# Antibody mutations at a NifU domain interface

The target is the NIF system FeS cluster assembly NifU C-terminal domain-containing protein.

Target sequence: MREKVEAALQQVRPALLADGGDVQLIDVKDGVVKVKLTGACGGCPMATMTLKGGIERVLKEKVPGVKEVVAV

Starting antibody Fv, with VH and VL each numbered sequentially: VH: QVQLVQSGAEVKKPGASVKVSCKASGYTSPASPLNWMRQAPGQGLEWMGWIIELFDMAKYADKFQGRVTFTLDTSISTAYMELSRLRSDDTAVYYCARGKSLAMYFAYWGQGTLVTVSS VL: DVVMTQSPLSLPVTLGQPASISCRSSQSLLYSDGDNDLHWYLQKPGQSPQLLIYKASNRASGVPDRFSGSGSGTDFTLKISRVEAEDVGVYYCMQSFGEPATFGQGTKLEIK

In silico complex, binder last:
């Protein structure tokens, strides 16, 4: 699962990097994907919630077994 | 530098729908939310929601859920807001706006589109 | 929803004099990174809103240094050190801490 999650994250990272932000994979356990949103991506609660929701949508679509994404 | 140019004023009857366009010139990030606000005559500003290209995802304020739809045509750098089942209290100036990058504070605003709903 | 309350709602000011506008939120806007998600806009007559101050105290690009923002948590202030004719309009505070984003009622600044 971790390898597929990382591959899917690579599809969204270029747009985030261009905006001065990033997403880092921290852990994958029991269908729960833990990520860290850095730079501009972690700049306020609404931005963080929005990006977490978007990443969760992408991972659930592309990686079977993903149940939830959490931001640390 | 981003400029947002909106479609012209519209007059509608109650029960109709309206579709407002917002064309971007200059670079806009696929991850940057495009927000929609409205302002009734003599009143303050009200946030309606956003759309994000990168995730093919829109979010609507609960007040508008079920009546408003945001769409994008990326081939012409244009966003759309469609509001259905119009009422007289939907009379307002509608704005598209976005921040720099991922910001939820808006540096770029369209010129506004007056939608008048009258019988 | 987070309620944003501005005072005064009408602010007549003599040219060259200072002005101060208050904004209070129904809950804290202080984020874990130490920033407050409170922003100020000016809407000049017949124009779209323009960003003045973001995250309580940061001036947006092109905004003169006579504008300043301060405050934290639930109480915020916008100050204009010397009001100029071009400052006429309606000032709004906005929070982006929680959905929905919400605005204050506005403060109409005019020259007396």

All structures here are predictions, and the changes in binding are computed from them rather than measured.

## CDR-H1 and CDR-L1

Design 1. The starting Fv is the first reference, meaning the best design so far, on which the next is built and judged. Its VH S29 hydrogen-bonds to target D19. What does VH S29R do?

Result: Predicted binding is about the same, and the reference stays. Arginine forms a salt bridge with target D19, touches A18 and hydrogen-bonds to its backbone. Losses elsewhere, including hydrogen bonds from VH S101 and VL K55, may offset these gains.

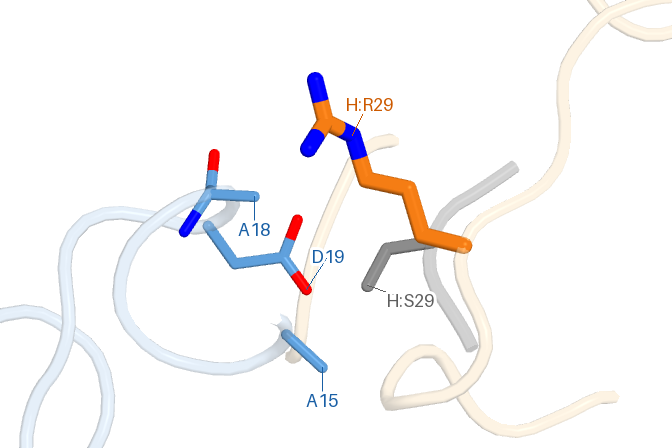
VH S29R near target A15, A18 and D19, with the old side chain gray, the new one orange and target residues blue. In every panel, a dashed line is a polar contact in that particular model; the text counts only contacts that most of the models share.

Design 2. VL D37 only grazes target G43, C44 and P45. How does VL D37F fare?

Result: The calculation favors it, and it becomes the reference. Phenylalanine rests against target C44 and P45, a nonpolar patch that probably suits a ring better than a carboxylate. Among other shifts, VL Y31 gains a hydrogen bond to the backbone of target G42.

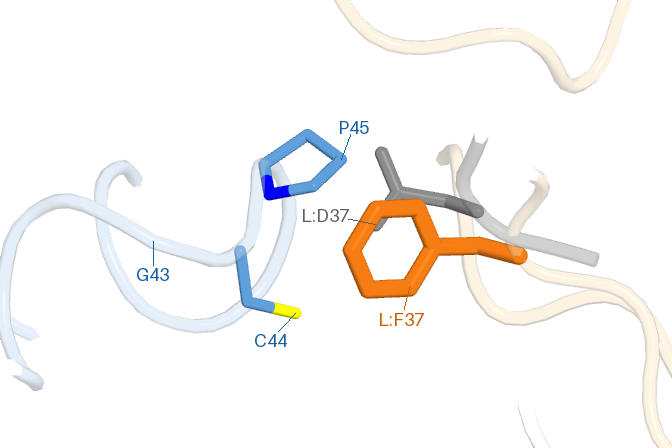
VL D37F beside target G43, C44 and P45.

## CDR-H2 and surrounding loops

Design 3. VH S29 bonds to target D19, and VH L102 contacts target A40 and C41. VH F55 lies against target L51, G54 and I55, with a backbone hydrogen bond to R57. What follows from VH S29N, F55L and L102H together?

Result: The combination is strongly disfavored by the calculation. No reliable pose emerges, so contacts cannot explain the loss or assign it to one mutation.

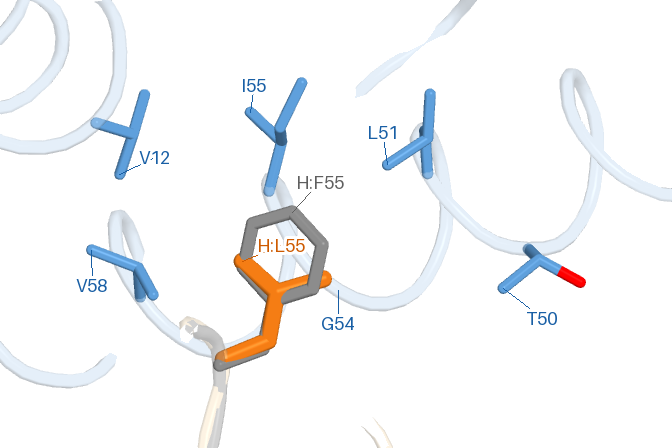
VH F55L among target V12, T50, L51, G54, I55 and V58.

Design 4. VH F55 covers the patch around target I55, VL S96 skims target P45 and M46, and VL E99 leans on M46. What about VH F55N with VL S96T and E99R?

Result: This set is predicted to impair binding severely, and the complex cannot be modelled with confidence. Putting a polar amide on a hydrophobic patch may contribute, but that mutation is not tested alone.

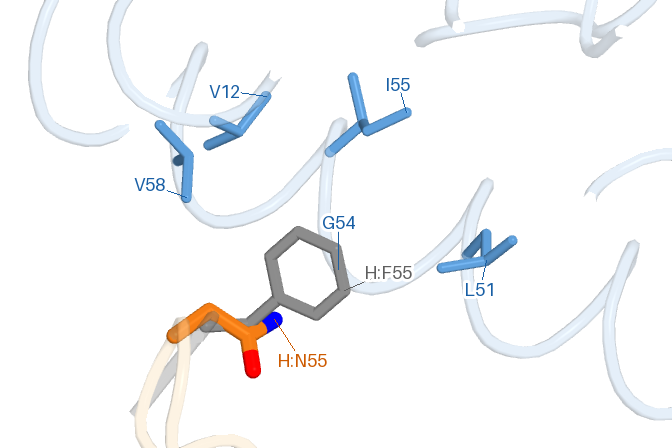
VH F55N laid onto the earlier design's pose, near target L51, G54, I55 and V58.

Design 5. VH D56 hydrogen-bonds through its backbone to target R57. Does VH D56E matter?

Result: The calculation finds little difference, so aspartate stays. Glutamate keeps the same bond, as one might expect of an interaction made by the main chain.

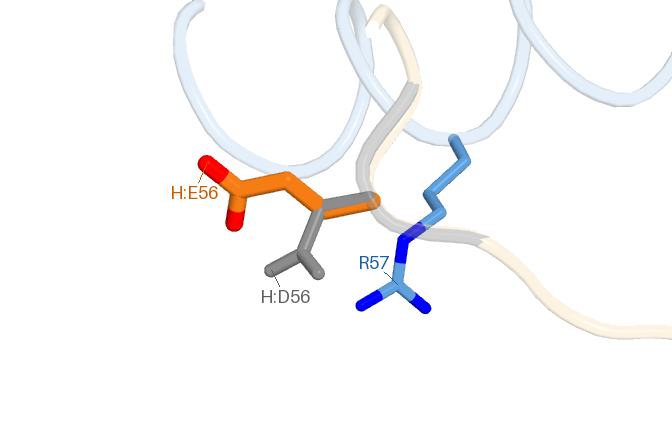
VH D56E next to target R57.

Design 6. VH A31, in CDR-H1, sits just within reach of target L16 and D19. What happens with VH A31K?

Result: The mutation is computed to be highly unfavorable. Lysine may be too large for this spot despite the nearby acid, though there is no dependable pose to show it.

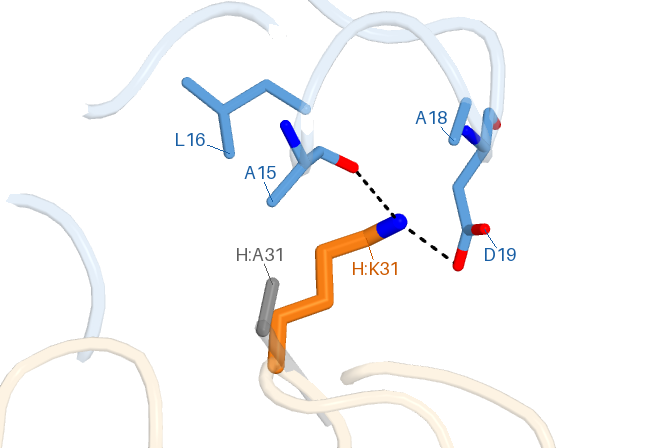
VH A31K near target A15, L16, A18 and D19.

## The loops facing target A40 to T50

Design 7. VH L102, in CDR-H3, rests on target A40 and C41. How does VH L102T compare?

Result: Threonine is disfavored by the calculation. It makes only glancing contact with target A40 and A47, suggesting that a shorter, more polar side chain covers this surface poorly.

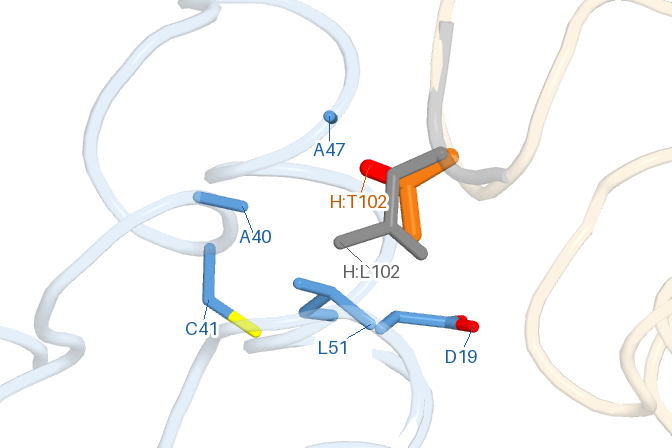
VH L102T with target D19, A40, C41, A47 and L51.

Design 8. VL Y31 lies along target G43, C44 and P45 and bonds to the G42 backbone. VL F37 also meets target C44 and P45, while VH F55 covers target L51, G54 and I55. What comes of VH F55K with VL Y31H and F37T?

Result: Predicted binding falls sharply, and the pose is uncertain. Replacing these large aromatic side chains plausibly removes nonpolar packing, but their separate effects are unknown.

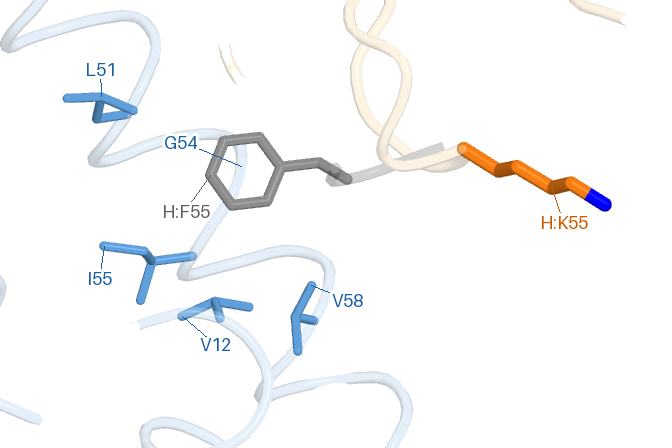
VH F55K laid onto the earlier design's pose, near target L51, G54, I55 and V58.

Design 9. VL Y31 spans target G42 to P45. What does VL Y31D do alone?

Result: It is predicted to impair binding. Aspartate loses the hydrogen bond to target G42 and hardly reaches G43 and P45. Tyrosine's reach and broad ring probably both help on this stretch, where glycines leave the backbone exposed.

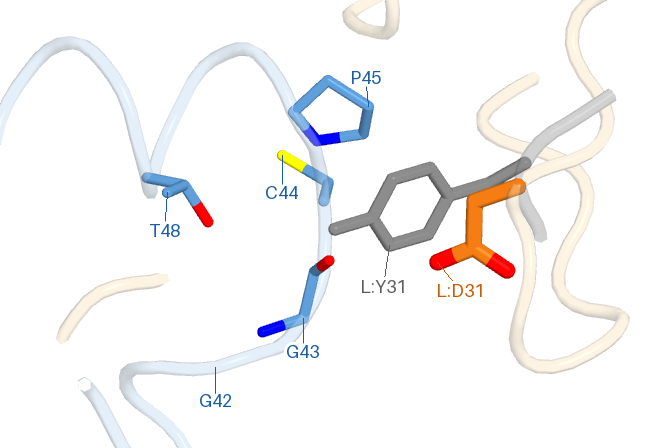
VL Y31D beside target G42, G43, C44, P45 and T48.

Design 10. VH L102 contacts target A40 and C41. What is the effect of VH L102K?

Result: Lysine is computed to be unfavorable. It keeps those contacts and reaches target L51, while VL Y31 loses its bond to target G42. Taken with threonine, this suggests that length is insufficient and the site also prefers a nonpolar side chain.

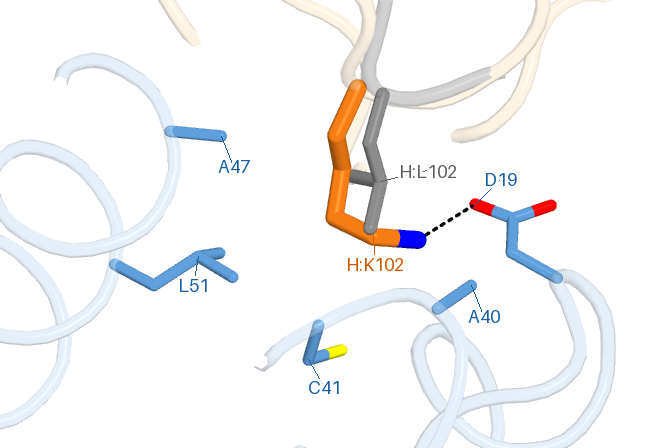
VH L102K with target D19, A40, C41, A47 and L51.

Design 11. VH M104, also in CDR-H3, touches target M46. How does VH M104W fare?

Result: The calculation strongly favors tryptophan, and this design becomes the reference. The indole contacts target C44, M46, A47 and T50, and VL E99 now meets target M49. The broad, rigid ring likely fills space that methionine leaves open.

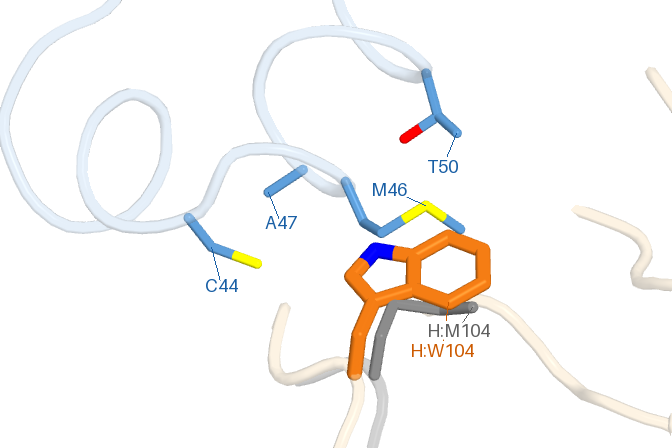
VH M104W against target C44, M46, A47 and T50.

Design 12. VH W104 covers target C44, M46, A47 and T50, while VL Y31 and F37 meet the adjoining stretch from target G42 to P45. What happens with VH W104P plus VL Y31D and F37D?

Result: Together they are predicted to impair binding greatly. Proline just brushes target M46, although both aspartates touch target C44 and VL D31 also meets target G43. New contacts, including a salt bridge from VH D56 to target R57, apparently cannot replace the lost aromatic packing.

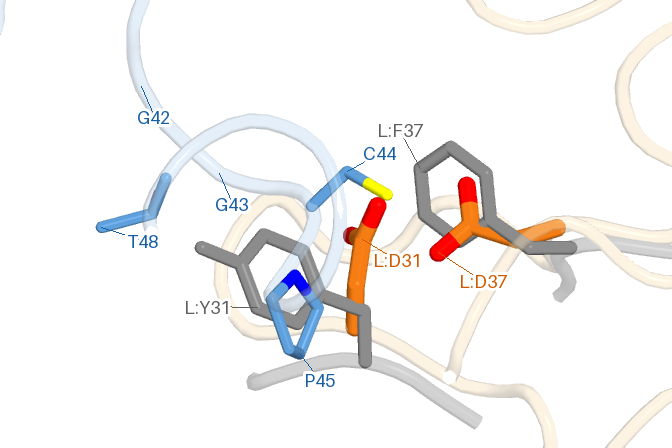
VL Y31D and F37D near target G42, G43, C44, P45 and T48.

Design 13. With VH W104 lying across target C44, M46, A47 and T50, what does VH W104F change?

Result: Phenylalanine is disfavored by the calculation. It holds target M46, A47 and T50 but loses C44. The smaller ring seems to fill the site less well, even though VH F55 and L102 gain contacts.

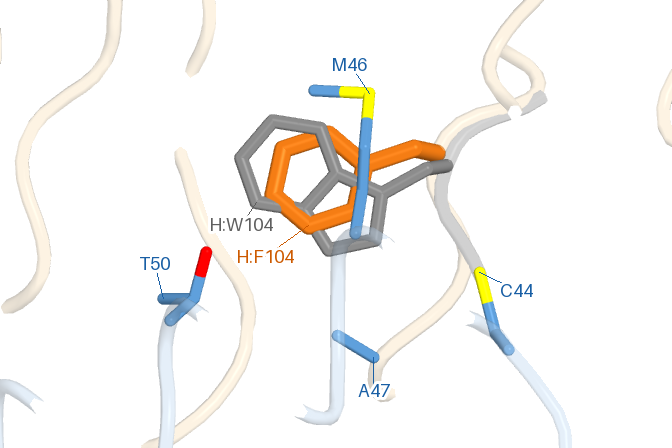
VH W104F against target C44, M46, A47 and T50.

## CDR-H3 and CDR-L3

Design 14. VH S101 touches target D19 and hydrogen-bonds to its side chain and backbone. VL G98 skims target M46, and VL A101 has no consistent contact. How do VH S101G, VL G98T and VL A101I fare together?

Result: They are predicted to improve binding, and all three enter the reference. VL I101 now lies against target M46, VL T98 remains marginal, and VH G101 largely lets go of target D19. VH F55 also regains target V58. Added nonpolar contact may outweigh the lost hydrogen bonds, but no single mutation can be credited.

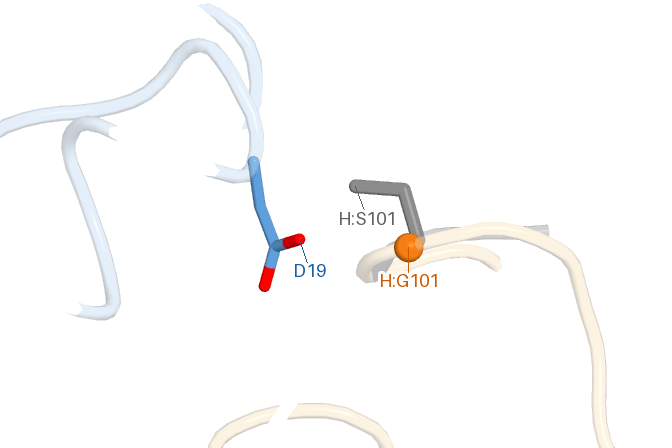
VH S101G beside target D19.

Design 15. VL F97 rests on target P45. What does VL F97D do?

Result: The change is computed to be roughly neutral and is not carried forward. Aspartate still contacts target P45, so this position appears not to need a ring.

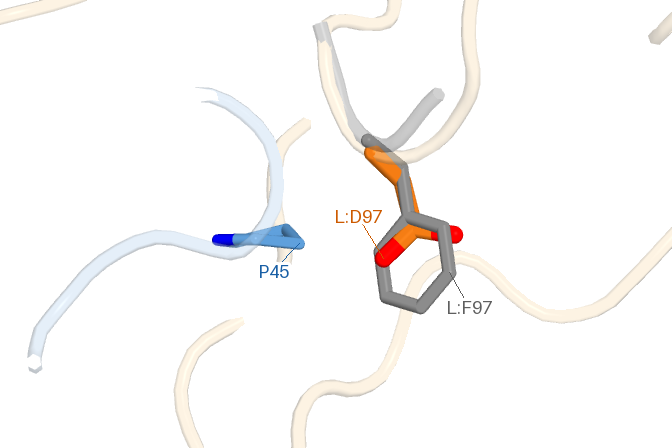
VL F97D next to target P45.

Design 16. In this reference, VH W104 still contacts target C44, M46, A47 and T50. How does VH W104M compare?

Result: The calculation disfavors the return to methionine. Only the contact with target M46 remains, again suggesting that tryptophan's breadth matters.

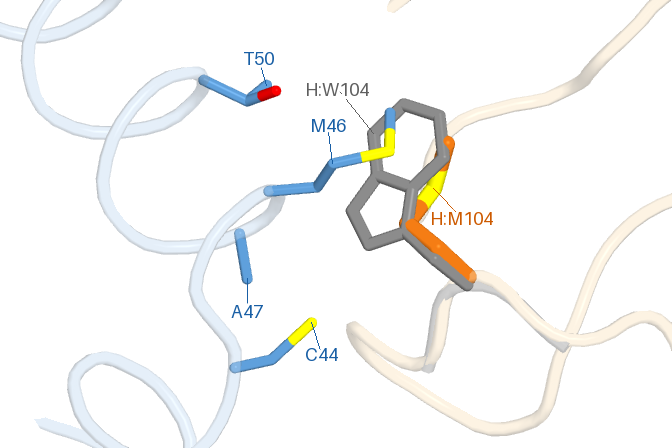
VH W104M against target C44, M46, A47 and T50.

## Around target D19, G43 and T50

Design 17. VH S29 bonds to target D19, VH W50 leans on target T50, and VL D35 grazes target G43. What follows from VH S29V and W50R with VL D35E?

Result: This design is computed to be very unfavorable. Valine touches target D19 without a hydrogen bond, arginine scarcely meets T50, and glutamate finds no stable partner. VH F55 and VL Y31 also lose their hydrogen bonds to the target. The interface seems widely disturbed, with no one mutation identifiable as the cause.

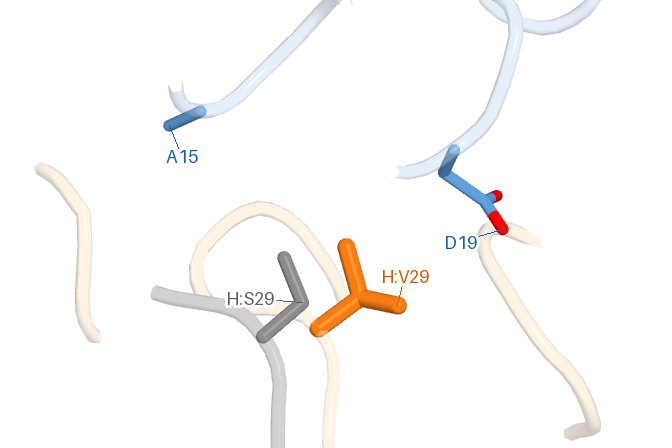
VH S29V near target A15 and D19.

Design 18. VL D33, in CDR-L1, makes faint contact with target G43. What is the effect of VL D33E?

Result: Predicted binding hardly moves, and the reference stands. Glutamate only brushes target G42 and G43. VH P30 gains contact with target A15 while VL Y31 loses its bond to target G42, changes that may cancel.

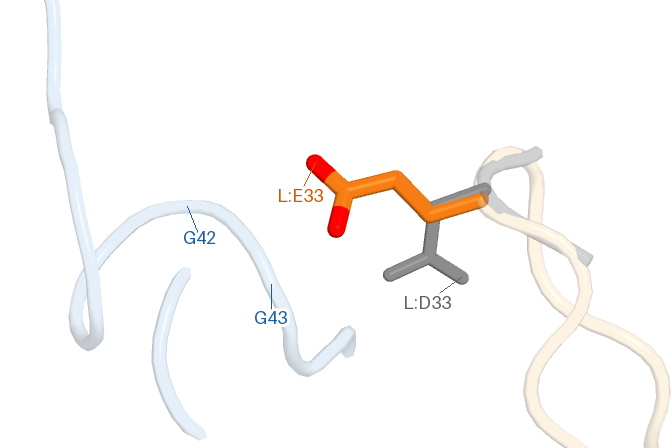
VL D33E beside target G42 and G43.

## The whole interface

The best design overall is design 14, carrying VH S101G and M104W with VL D37F, G98T and A101I. Its interface is confidently modelled, and it is predicted to bind far better than the starting Fv.

Final sequence: VH: QVQLVQSGAEVKKPGASVKVSCKASGYTSPASPLNWMRQAPGQGLEWMGWIIELFDMAKYADKFQGRVTFTLDTSISTAYMELSRLRSDDTAVYYCARGKGLAWYFAYWGQGTLVTVSS VL: DVVMTQSPLSLPVTLGQPASISCRSSQSLLYSDGDNFLHWYLQKPGQSPQLLIYKASNRASGVPDRFSGSGSGTDFTLKISRVEAEDVGVYYCMQSFTEPITFGQGTKLEIK

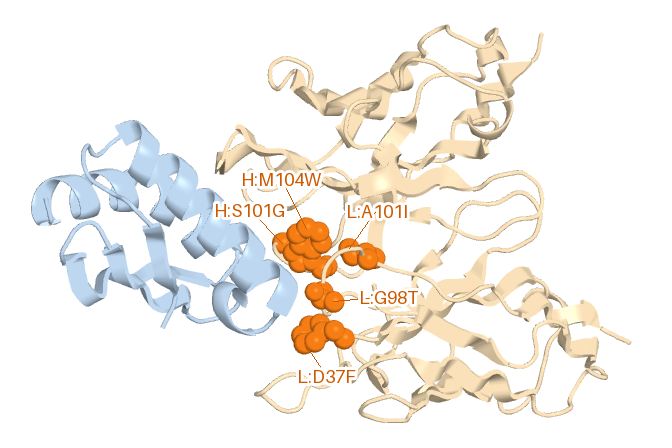
The final complex, with the target pale blue, the binder pale orange and side chains that differ from the start as orange spheres.

The predictions favor broad, largely nonpolar coverage of the target from A40 to T50. Single mutations support tryptophan at VH 104 across target C44, M46, A47 and T50, phenylalanine at VL 37 on target C44 and P45, tyrosine at VL 31 along target G42 to P45, and leucine at VH 102 against target A40 and C41.

Evidence for VH F55 on the patch around target I55, VH W50 on target T50 and VL I101 on target M46 comes only from contacts and combined mutations, but also points to hydrophobic side chains. VH 29 and 56 and VL 33 and 97 tolerate the single mutations tried, and even a new salt bridge to target D19 brings no net predicted gain.

The calculations argue against shrinking VH 104, placing polar or charged residues at VH 102, using aspartate at VL 31 or 37, and replacing the small alanine at VH 31 with lysine.